A tryptophan in a loop near the end of the target chain stood at one edge of the binding site, beside a run of hydrophobic strand residues. The target was 1,6-anhydro-N-acetylmuramyl-L-alanine amidase AmpD, or possibly one domain of it, and the binder was an 85-residue minibinder.

Target sequence: MLLDKGWLVEARRVPSSHYDCRPDDEKPSLLVVHNISLPPGEFGGPWIDALFTGTIDPDAHPFFAEIAHLRVSAHCLIRRDGEIVQYVPFDKRAWHAGVSNYQGRERCNDFSIGIELEGRIRWPIPMRSISS

Starting binder sequence: MKKVKMSKETQIIVDVFILTAIAISLADSDDPNFRYKWTKYDDGTVLIRDRRTGITYRGRFDPDITHPVSTYRPIFVFRFNDYEQ

In silico complex, binder last:
């Protein structure tokens, strides 16, 4: 798998206008993983592409009327079948995080890559104590 | 374990590859037949072991980062600082 000027060569490209420059052209240093299903609980449709390119039809579903005004994007979507879709080159700022603070630094969009995983199922996260 | 250092470009590619495999396998990370096993610790550390290569990837669950569209998430953040084998 190769990069070409911040684009995954093997991803389906769906270029979005929902991006801008990172402050001071900072290189990304953080990966933020989100989960999405759109409409909620549904998979496989064109709606995530539409949301992240700002073209979602607010009348196509009651939930879309609530979110169609948002200026949001991700760098990539990874679909349930493993297809990789890329909307924003990695050196640019996608608008994938809301209120955010990572180790005292706010505005995580400035320095992070946002990847959406298509799914509804909460991942099982086994808990382990590391104290002894 | 020997740490592996990577360029930023290589780290991005590895992260996307791992996330693709996780997306395919979302429900059963504890199944020994799945390629990737992940474990969350109380301090928020997340380790992902690739059972085929033996490489371990390290990230962090972080509740202080939100998504502007609240549908279905656990939101977690991981940053691959070091890769161990």
């Amino acid at each position: 798998m190769l990069l070409d000027k911040g684009w995954l060569v093997e991803a389906r490209r769906v270029p979005s206008s929902h991006y801008d420059c990172r402050p001071d052209d900072e290189k990304p240093s953080l990966l933020v993983v989100h989960n999405i299903s759109l409409p909620p609980g549904e998979f496989g449709g064109p709606w995530i592409d539409a949301l992240f390119t700002g073209t979602i039809d607010p009348d196509a579903h009651p939930f879309f009327a609530e979110i169609a005004h948002l200026r949001v994007s991700a760098h990539c979507l990874i679909r349930r079948d493993g297809e990789i879709v890329q909307y924003v080159p990695f050196d640019k700022r996608a608008w994938h995080a809301g209120v955010s603070n990572y180790q005292g630094r706010e505005r995580c969009n400035d320095f992070s890559i946002g990847i959406e995983l298509e799914g509804r199922i909460r991942w099982p996260i086994p808990m382990r104590s590391i104290s002894s | 374990m020997k740490k592996v250092k990577m360029s930023k470009e290589t780290q991005i590619i590895v992260d996307v590859f791992i996330l693709t495999a996780i997306a395919i396998s979302l429900a059963d990370s504890d199944d020994p037949n799945f390629r990737y096993k992940w474990t969350k610790y109380d301090d928020g550390t997340v380790l992902i072991r690739d059972r085929r290569t033996g490489i371990t990837y390290r990230g962090r669950f972080d509740p202080d980062i939100t998504h502007p569209v609240s549908t279905y998430r656990p939101i977690f953040v991981f940053r691959f600082n070091d890769y161990e084998q």

All structures and binding effects described here were computed, so however plausible, they remain unmeasured predictions.

In the starting model, the binder's fourth strand paired with a target strand, Phe76 and Phe78 making backbone hydrogen bonds to target Val33 and Leu31. The binder loop from Asp64 to Val69 lay across target His34 and the stretch from His96 to Tyr102, while binder Trp38 rested against the target's tryptophan, Trp123. Each candidate was made by replacing binder residues in the best design so far.

The first candidate had valine in place of Ile13 and tyrosine in place of Phe76, and the modelled interface deteriorated. Ile13, in the first helix, had made no lasting target contact, whereas Phe76 had lain against target Val33. No reliable pose emerged, so neither replacement could be singled out.

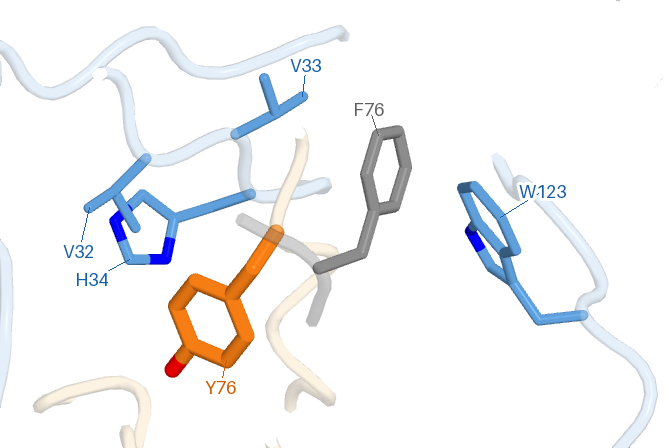
Tyrosine in place of Phe76 near target Val33 and Trp123, with the old side chain gray, the new one orange and target residues blue. In every panel, a dashed line is a polar contact in that particular model; the text goes by what most predictions agree on, which may be fewer bonds.

With phenylalanine in place of Pro68 and arginine in place of Pro74, the modelled interface also deteriorated. Pro68 had nestled against target Val72, His96, Ala97 and Gly98, while Pro74 had grazed Val33. Exchanging two rigid loop residues for larger ones may have disturbed the loop's shape, but the binder's placement was too uncertain to tell.

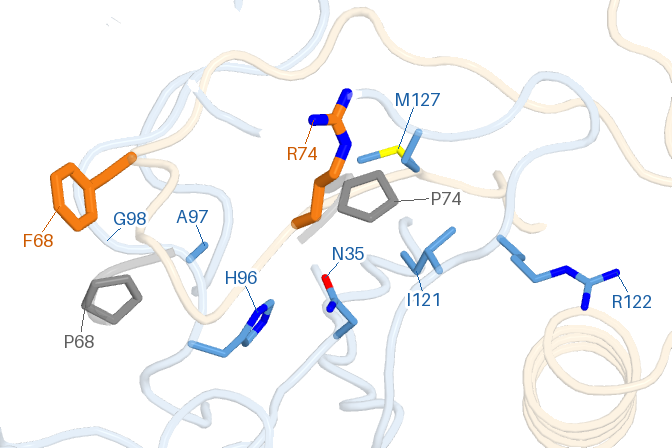
Phenylalanine in place of Pro68 and arginine in place of Pro74, with target Asn35, His96, Ala97 and Arg122.

Aspartate in place of Arg79 improved the modelled interface. This fourth-strand arginine had only brushed target Ser29, Leu30 and Tyr102, but aspartate packed against Tyr102 and hydrogen-bonded to it. A short carboxylate is a good acceptor for a tyrosine hydroxyl, which probably outweighed the loss of contacts from binder Ile75 to target His34 and binder Val77 to target Leu30. Asp79 was carried forward.

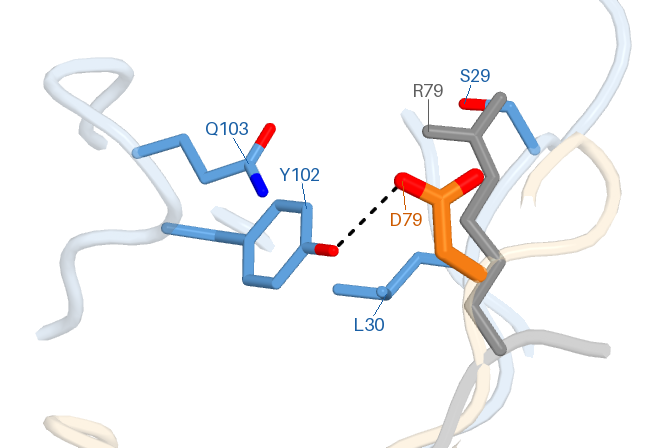
Aspartate in place of Arg79, with target Ser29, Leu30, Tyr102 and Gln103.

Lysine in place of Met6, together with phenylalanine in place of Lys40, left the modelled interface about the same. Loop position 6 had no steady partner with either side chain. On the first strand, Lys40 had skimmed target Pro126 and Met127, and the new ring settled against Trp123 and Pro124. The added packing brought no evident net benefit, and neither replacement was kept.

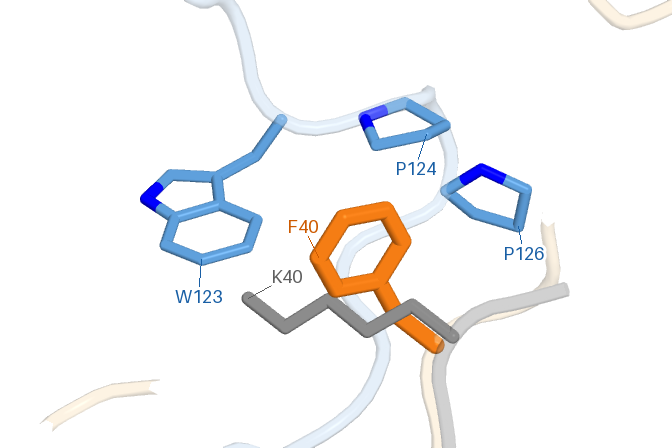
Phenylalanine in place of Lys40, with target Trp123, Pro124 and Pro126.

When threonine stood in place of Ile65, the modelled interface deteriorated sharply. This loop isoleucine had fitted among target Val32, Ser100 and Cys108, and without it the binder had no dependable pose. Threonine is similarly branched but smaller and polar, suggesting that this spot needed hydrophobic bulk.

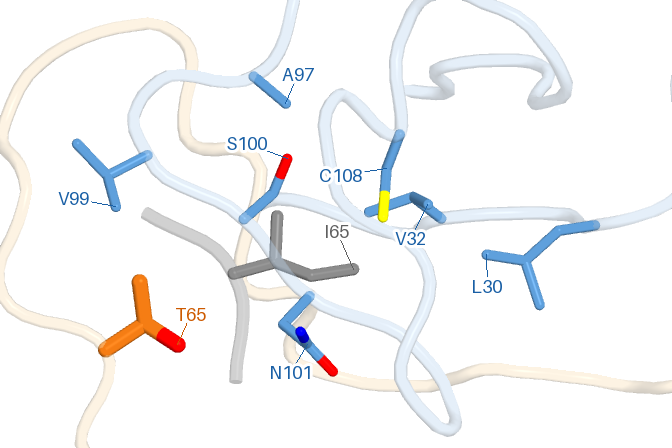
Threonine in place of Ile65, laid onto the earlier design's pose, with target Val32, Ser100 and Cys108.

Valine in place of Pro74 made little difference to the modelled interface. Both small nonpolar residues lay against target Val32 and His34. The pose shifted, adding a backbone hydrogen bond from binder Arg73 to target Asn35 and trading some helix contacts for others. Gains and losses seemed to cancel, and proline stayed.

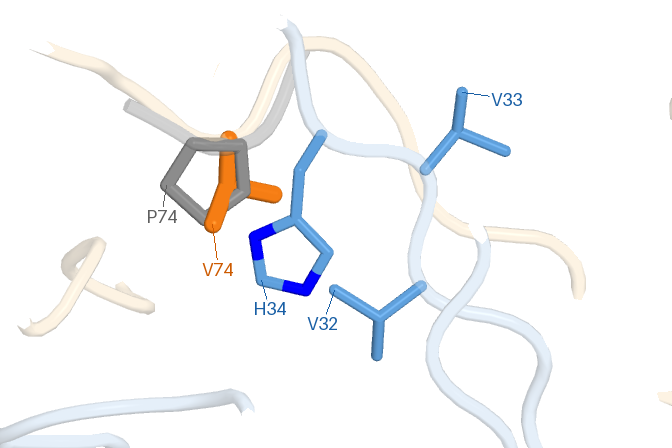
Valine in place of Pro74, with target Val32, Val33 and His34.

The next candidate carried arginine in place of both Ile24 and Phe61, and the modelled interface improved. Helix position 24 gave up its packing against target Leu117, Ile121 and Trp123, while position 61 on the third strand went from no steady contact to a light touch on Trp123. The binder shifted, and its Val77 regained target Leu30. These contacts did not explain the gain, but both arginines were carried forward.

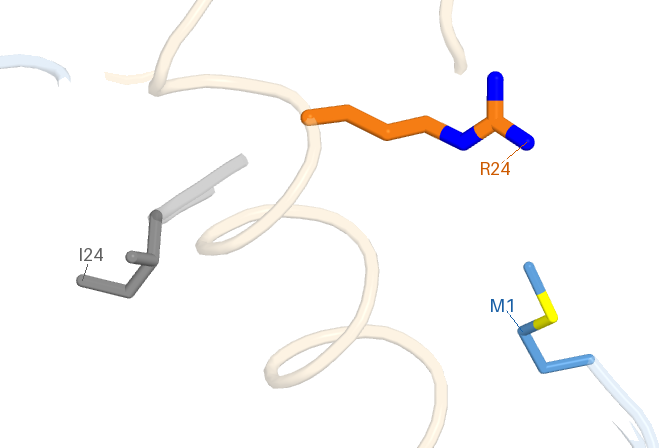
Arginine in place of Ile24, with the old binder laid onto the new pose and target Met1 drawn.

The modelled interface deteriorated with serine in place of Val77 and leucine in place of Phe80. On the fourth strand, Val77 had reached target Leu30, Val32 and Tyr102, but in the altered pose serine reached only Leu30. In the following loop, leucine preserved the contacts with target Ser29, Leu30 and Leu31. Lost nonpolar packing at position 77 was a plausible cause, though it was not tested alone.

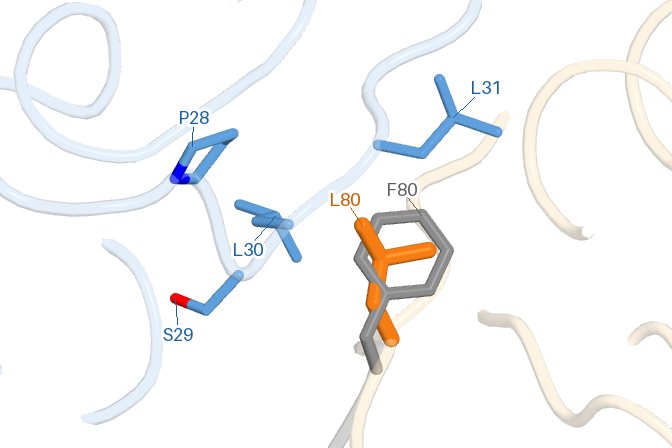
Leucine in place of Phe80, with target Pro28, Ser29, Leu30 and Leu31.

Aspartate in place of Leu26, paired with valine in place of Pro74, left the modelled interface essentially unchanged. The loop leucine had leaned on target Met127 and Arg128, whereas aspartate just reached Arg122. Valine again kept the proline's partners. The packing at position 26 therefore looked dispensable, and the best design so far was retained.

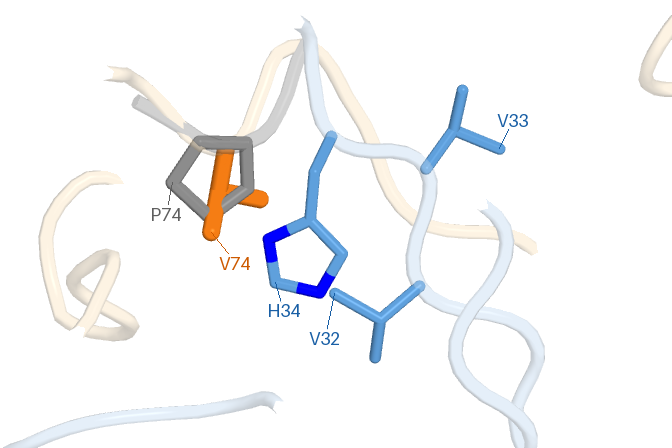
Valine in place of Pro74, beside target Val32 and His34.

With leucine in place of Lys8 and tyrosine in place of Phe76, the modelled interface improved greatly. In the helix, leucine kept the contact with target Lys27 and added Pro28, perhaps also relieving repulsion between two lysines. Tyrosine kept the backbone bond to target Val33 and the packing against Val33 and Trp123, and extended to Pro124. The helix also gained contacts with target Leu3, Gly82 and Ile84. Credit could not be divided, and this tyrosine had fared differently in the first candidate, in other company. Both replacements were carried forward.

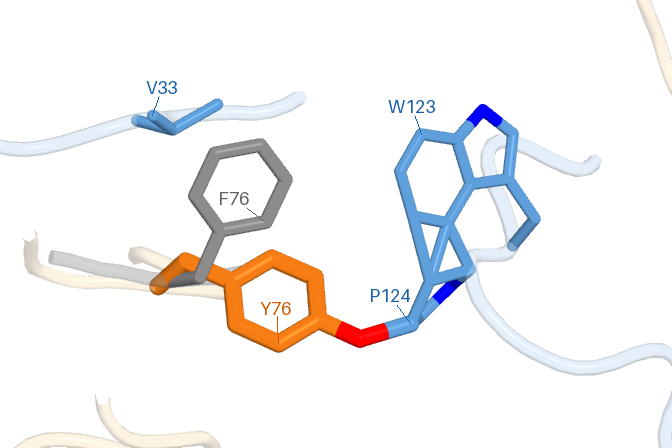
Tyrosine in place of Phe76, with target Val33, Trp123 and Pro124.

Valine in place of Trp38 and leucine in place of Phe80 caused the modelled interface to deteriorate. On the first strand, the small valine lost the tryptophan's hold on target Trp123 and Pro124. Leucine kept the backbone bond to target Ser29 but lost Pro28 and Leu31. The binder moved and shed helix contacts too, and the removal of either ring could have been responsible.

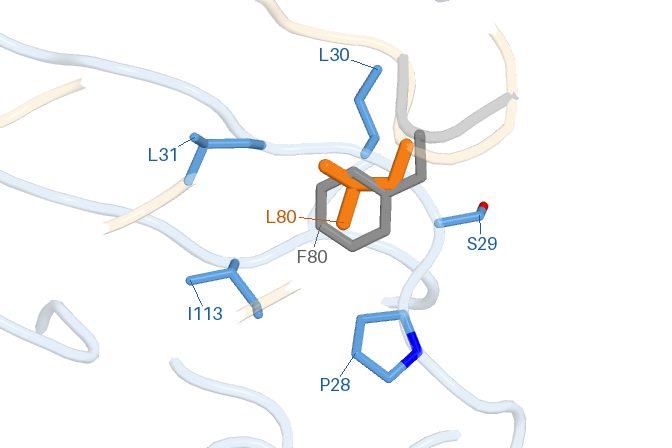
Leucine in place of Phe80, with target Pro28, Ser29, Leu31 and Ile113.

For a candidate with proline in place of Arg73 and phenylalanine in place of Tyr76, the modelled interface deteriorated severely. The loop arginine had only grazed target His34 and Asn35, and proline made no steady contact. Phenylalanine held on to target Val33 but not Trp123 or Pro124. As the pose shifted, binder Tyr72 also lost target Ile36 and its hydrogen bond to Ser37, so both loop and strand seemed affected.

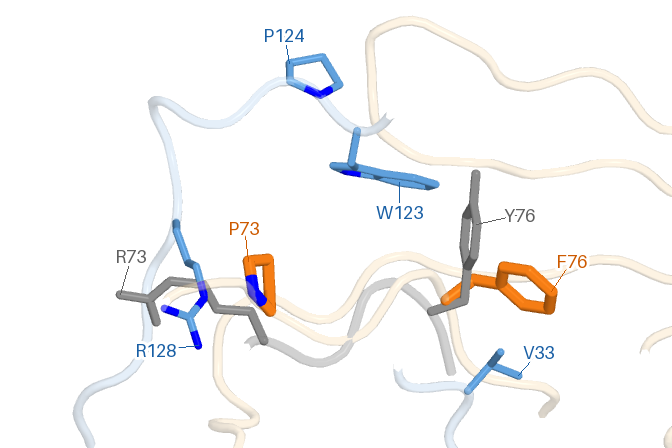
Proline in place of Arg73 and phenylalanine in place of Tyr76, with target Val33, Trp123, Pro124 and Arg128.

Combining valine in place of Trp38 with phenylalanine in place of Tyr76 made the modelled interface deteriorate. Both original rings had touched target Trp123 and Pro124, and neither successor did, although the backbone bond to Val33 survived. Tryptophan and proline offer broad faces for aromatic packing, so uncovering them was a likely cost.

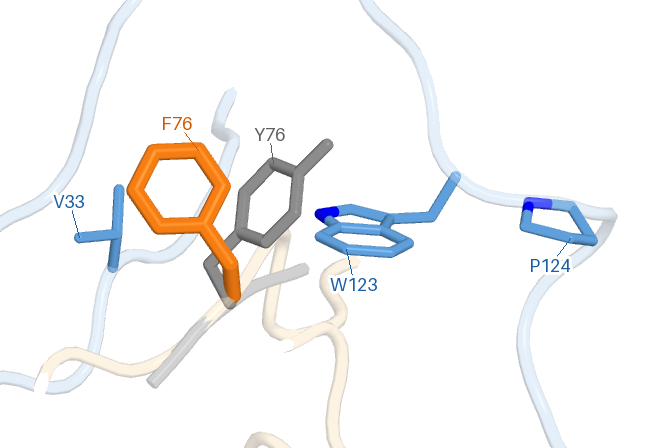
Phenylalanine in place of Tyr76, with target Val33, Trp123 and Pro124.

With glycine in place of Ser25 and proline in place of Arg73, the modelled interface deteriorated. Loop position 25 had no steady target partner before or after. Proline gave up the arginine's faint contacts, and binder Tyr72 again parted from target Ile36 and Ser37, hinting at an indirect effect on loop shape.

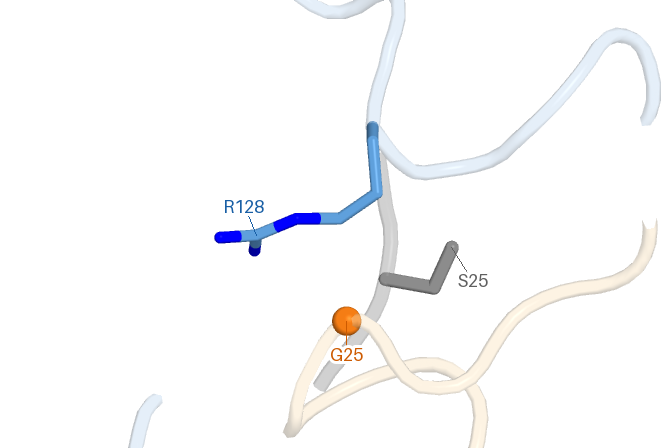
Glycine in place of Ser25, with target Arg128.

Proline in place of Arg73 was then tried alone, and the modelled interface deteriorated. The light touches on target His34 and Asn35 vanished, and this time binder Tyr76 lost its packing against target Val33. Proline restricts the backbone and lacks an amide hydrogen, which may have strained the approach to the fourth strand. The steeper decline when phenylalanine had accompanied it suggested that Tyr76 made a contribution of its own.

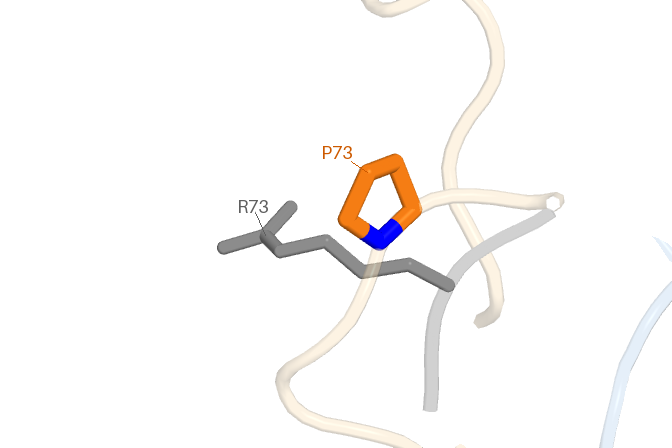
Proline in place of Arg73, with no target residue near enough to be drawn.

Aspartate in place of Thr20 and threonine in place of Ile65 brought a large deterioration in the modelled interface. In the helix, Thr20 had rested on target Gly82, whereas the charged aspartate scarcely met the nonpolar Ile78. Threonine at position 65 kept target Ser100 but lost Val32 and Cys108. That fitted its earlier result alone and left the aspartate's share uncertain.

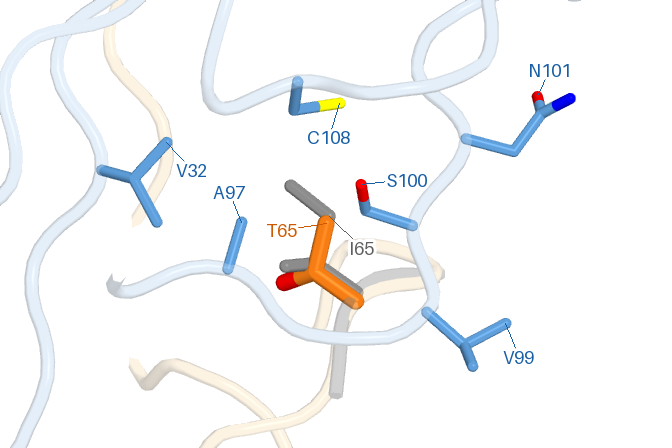
Threonine in place of Ile65, with target Val32, Ser100 and Cys108.

Given asparagine in place of Asp79 and proline in place of Phe80, the modelled interface deteriorated steeply. Asparagine still hydrogen-bonded to target Tyr102. Proline, however, lost the backbone bond to target Ser29 and nearly all the packing from Pro28 to Leu31, and the binder shifted. Since proline cannot donate a backbone hydrogen bond, frayed strand pairing seemed the likelier cause, though neither replacement was isolated.

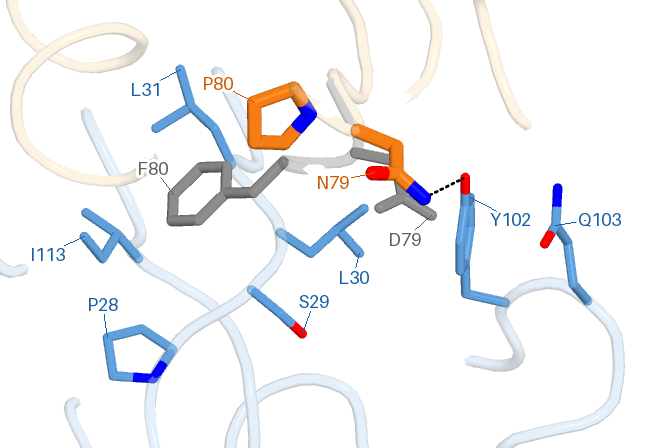
Asparagine in place of Asp79 and proline in place of Phe80, with target Pro28 to Leu31 and Tyr102.

Another candidate put leucine in place of Val16 and glutamate in place of Asp64, and the modelled interface deteriorated. The helix leucine kept target Met1 and Leu8 but lost Ile84. The loop glutamate kept the backbone bond to target Asn101 and added packing there. Elsewhere, binder Trp38 and Tyr76 lost packing against target Trp123 and Val33, respectively, so either longer side chain may have upset a close fit.

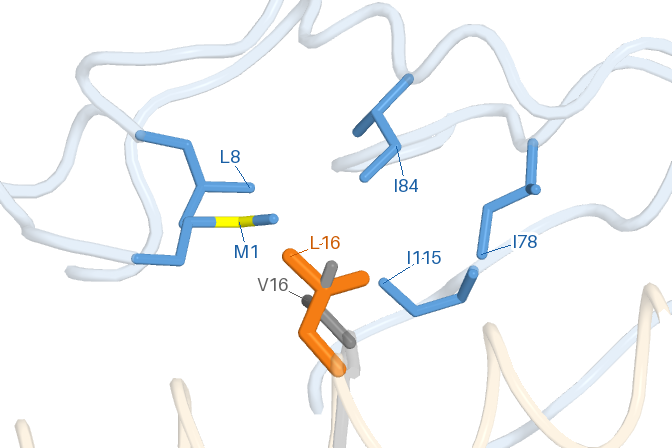
Leucine in place of Val16, with target Met1, Leu8, Ile78 and Ile84.

Glycine in place of Leu8 and isoleucine in place of Tyr76 also made the modelled interface deteriorate. Glycine, which lacks a side chain and tends to loosen helices, lost target Lys27 and Pro28. Isoleucine retained target Val33 and Trp123 but not Pro124. Helix contacts with target Leu3, Ile78 and Ile84 disappeared as well, and either replacement could have contributed.

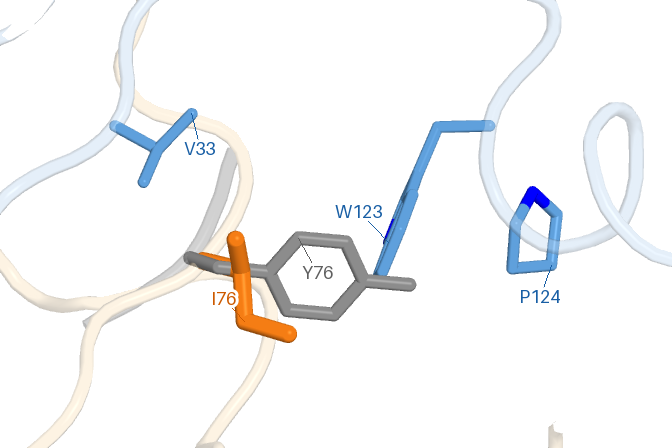
Isoleucine in place of Tyr76, with target Val33, Trp123 and Pro124.

The best design overall was the tenth candidate, whose modelled interface was confidently predicted and greatly improved over the start. It had leucine in place of Lys8, arginine in place of Ile24 and Phe61, tyrosine in place of Phe76 and aspartate in place of Arg79.

Its sequence: MKKVKMSLETQIIVDVFILTAIARSLADSDDPNFRYKWTKYDDGTVLIRDRRTGITYRGRRDPDITHPVSTYRPIYVFDFNDYEQ

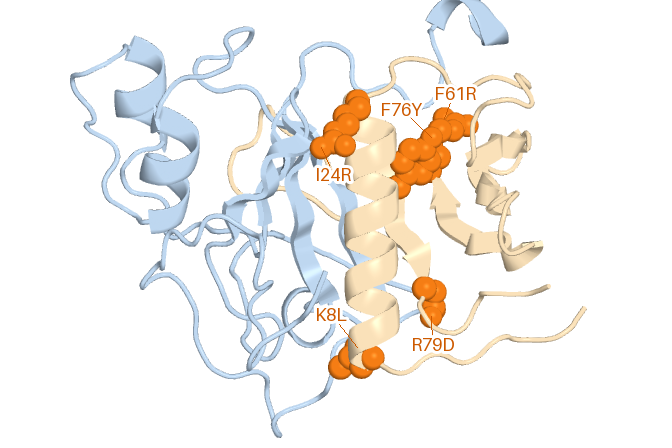
The whole final complex, with the target pale blue, the binder pale orange and side chains that differ from the start as orange spheres.

The predictions favored a binder that paired its backbone with target Ser29, Leu31 and Val33 and covered the nearby surface with well-fitted side chains. Along that stretch of the binder, they favored tyrosine at 76 reaching target Trp123 and Pro124, a nonpolar residue at 77, a short hydrogen-bond acceptor at 79 for target Tyr102, and an aromatic ring at 80. Elsewhere they favored hydrophobic bulk at binder position 65 against target Val32 and Cys108, a large ring at 38, and a nonpolar helix face with leucine at 8 and valine at 16. Of these preferences, those at 65 and 79 rested on single replacements, while the others were inferred from pairs.

Binder positions 26, 40 and 74 tolerated aspartate, phenylalanine and valine, respectively, without predicted gain. The predictions most clearly disfavored a small polar residue at 65 and proline at 73. With less certainty, they also argued against proline at 80 and against trimming the rings that covered target Trp123 and Pro124.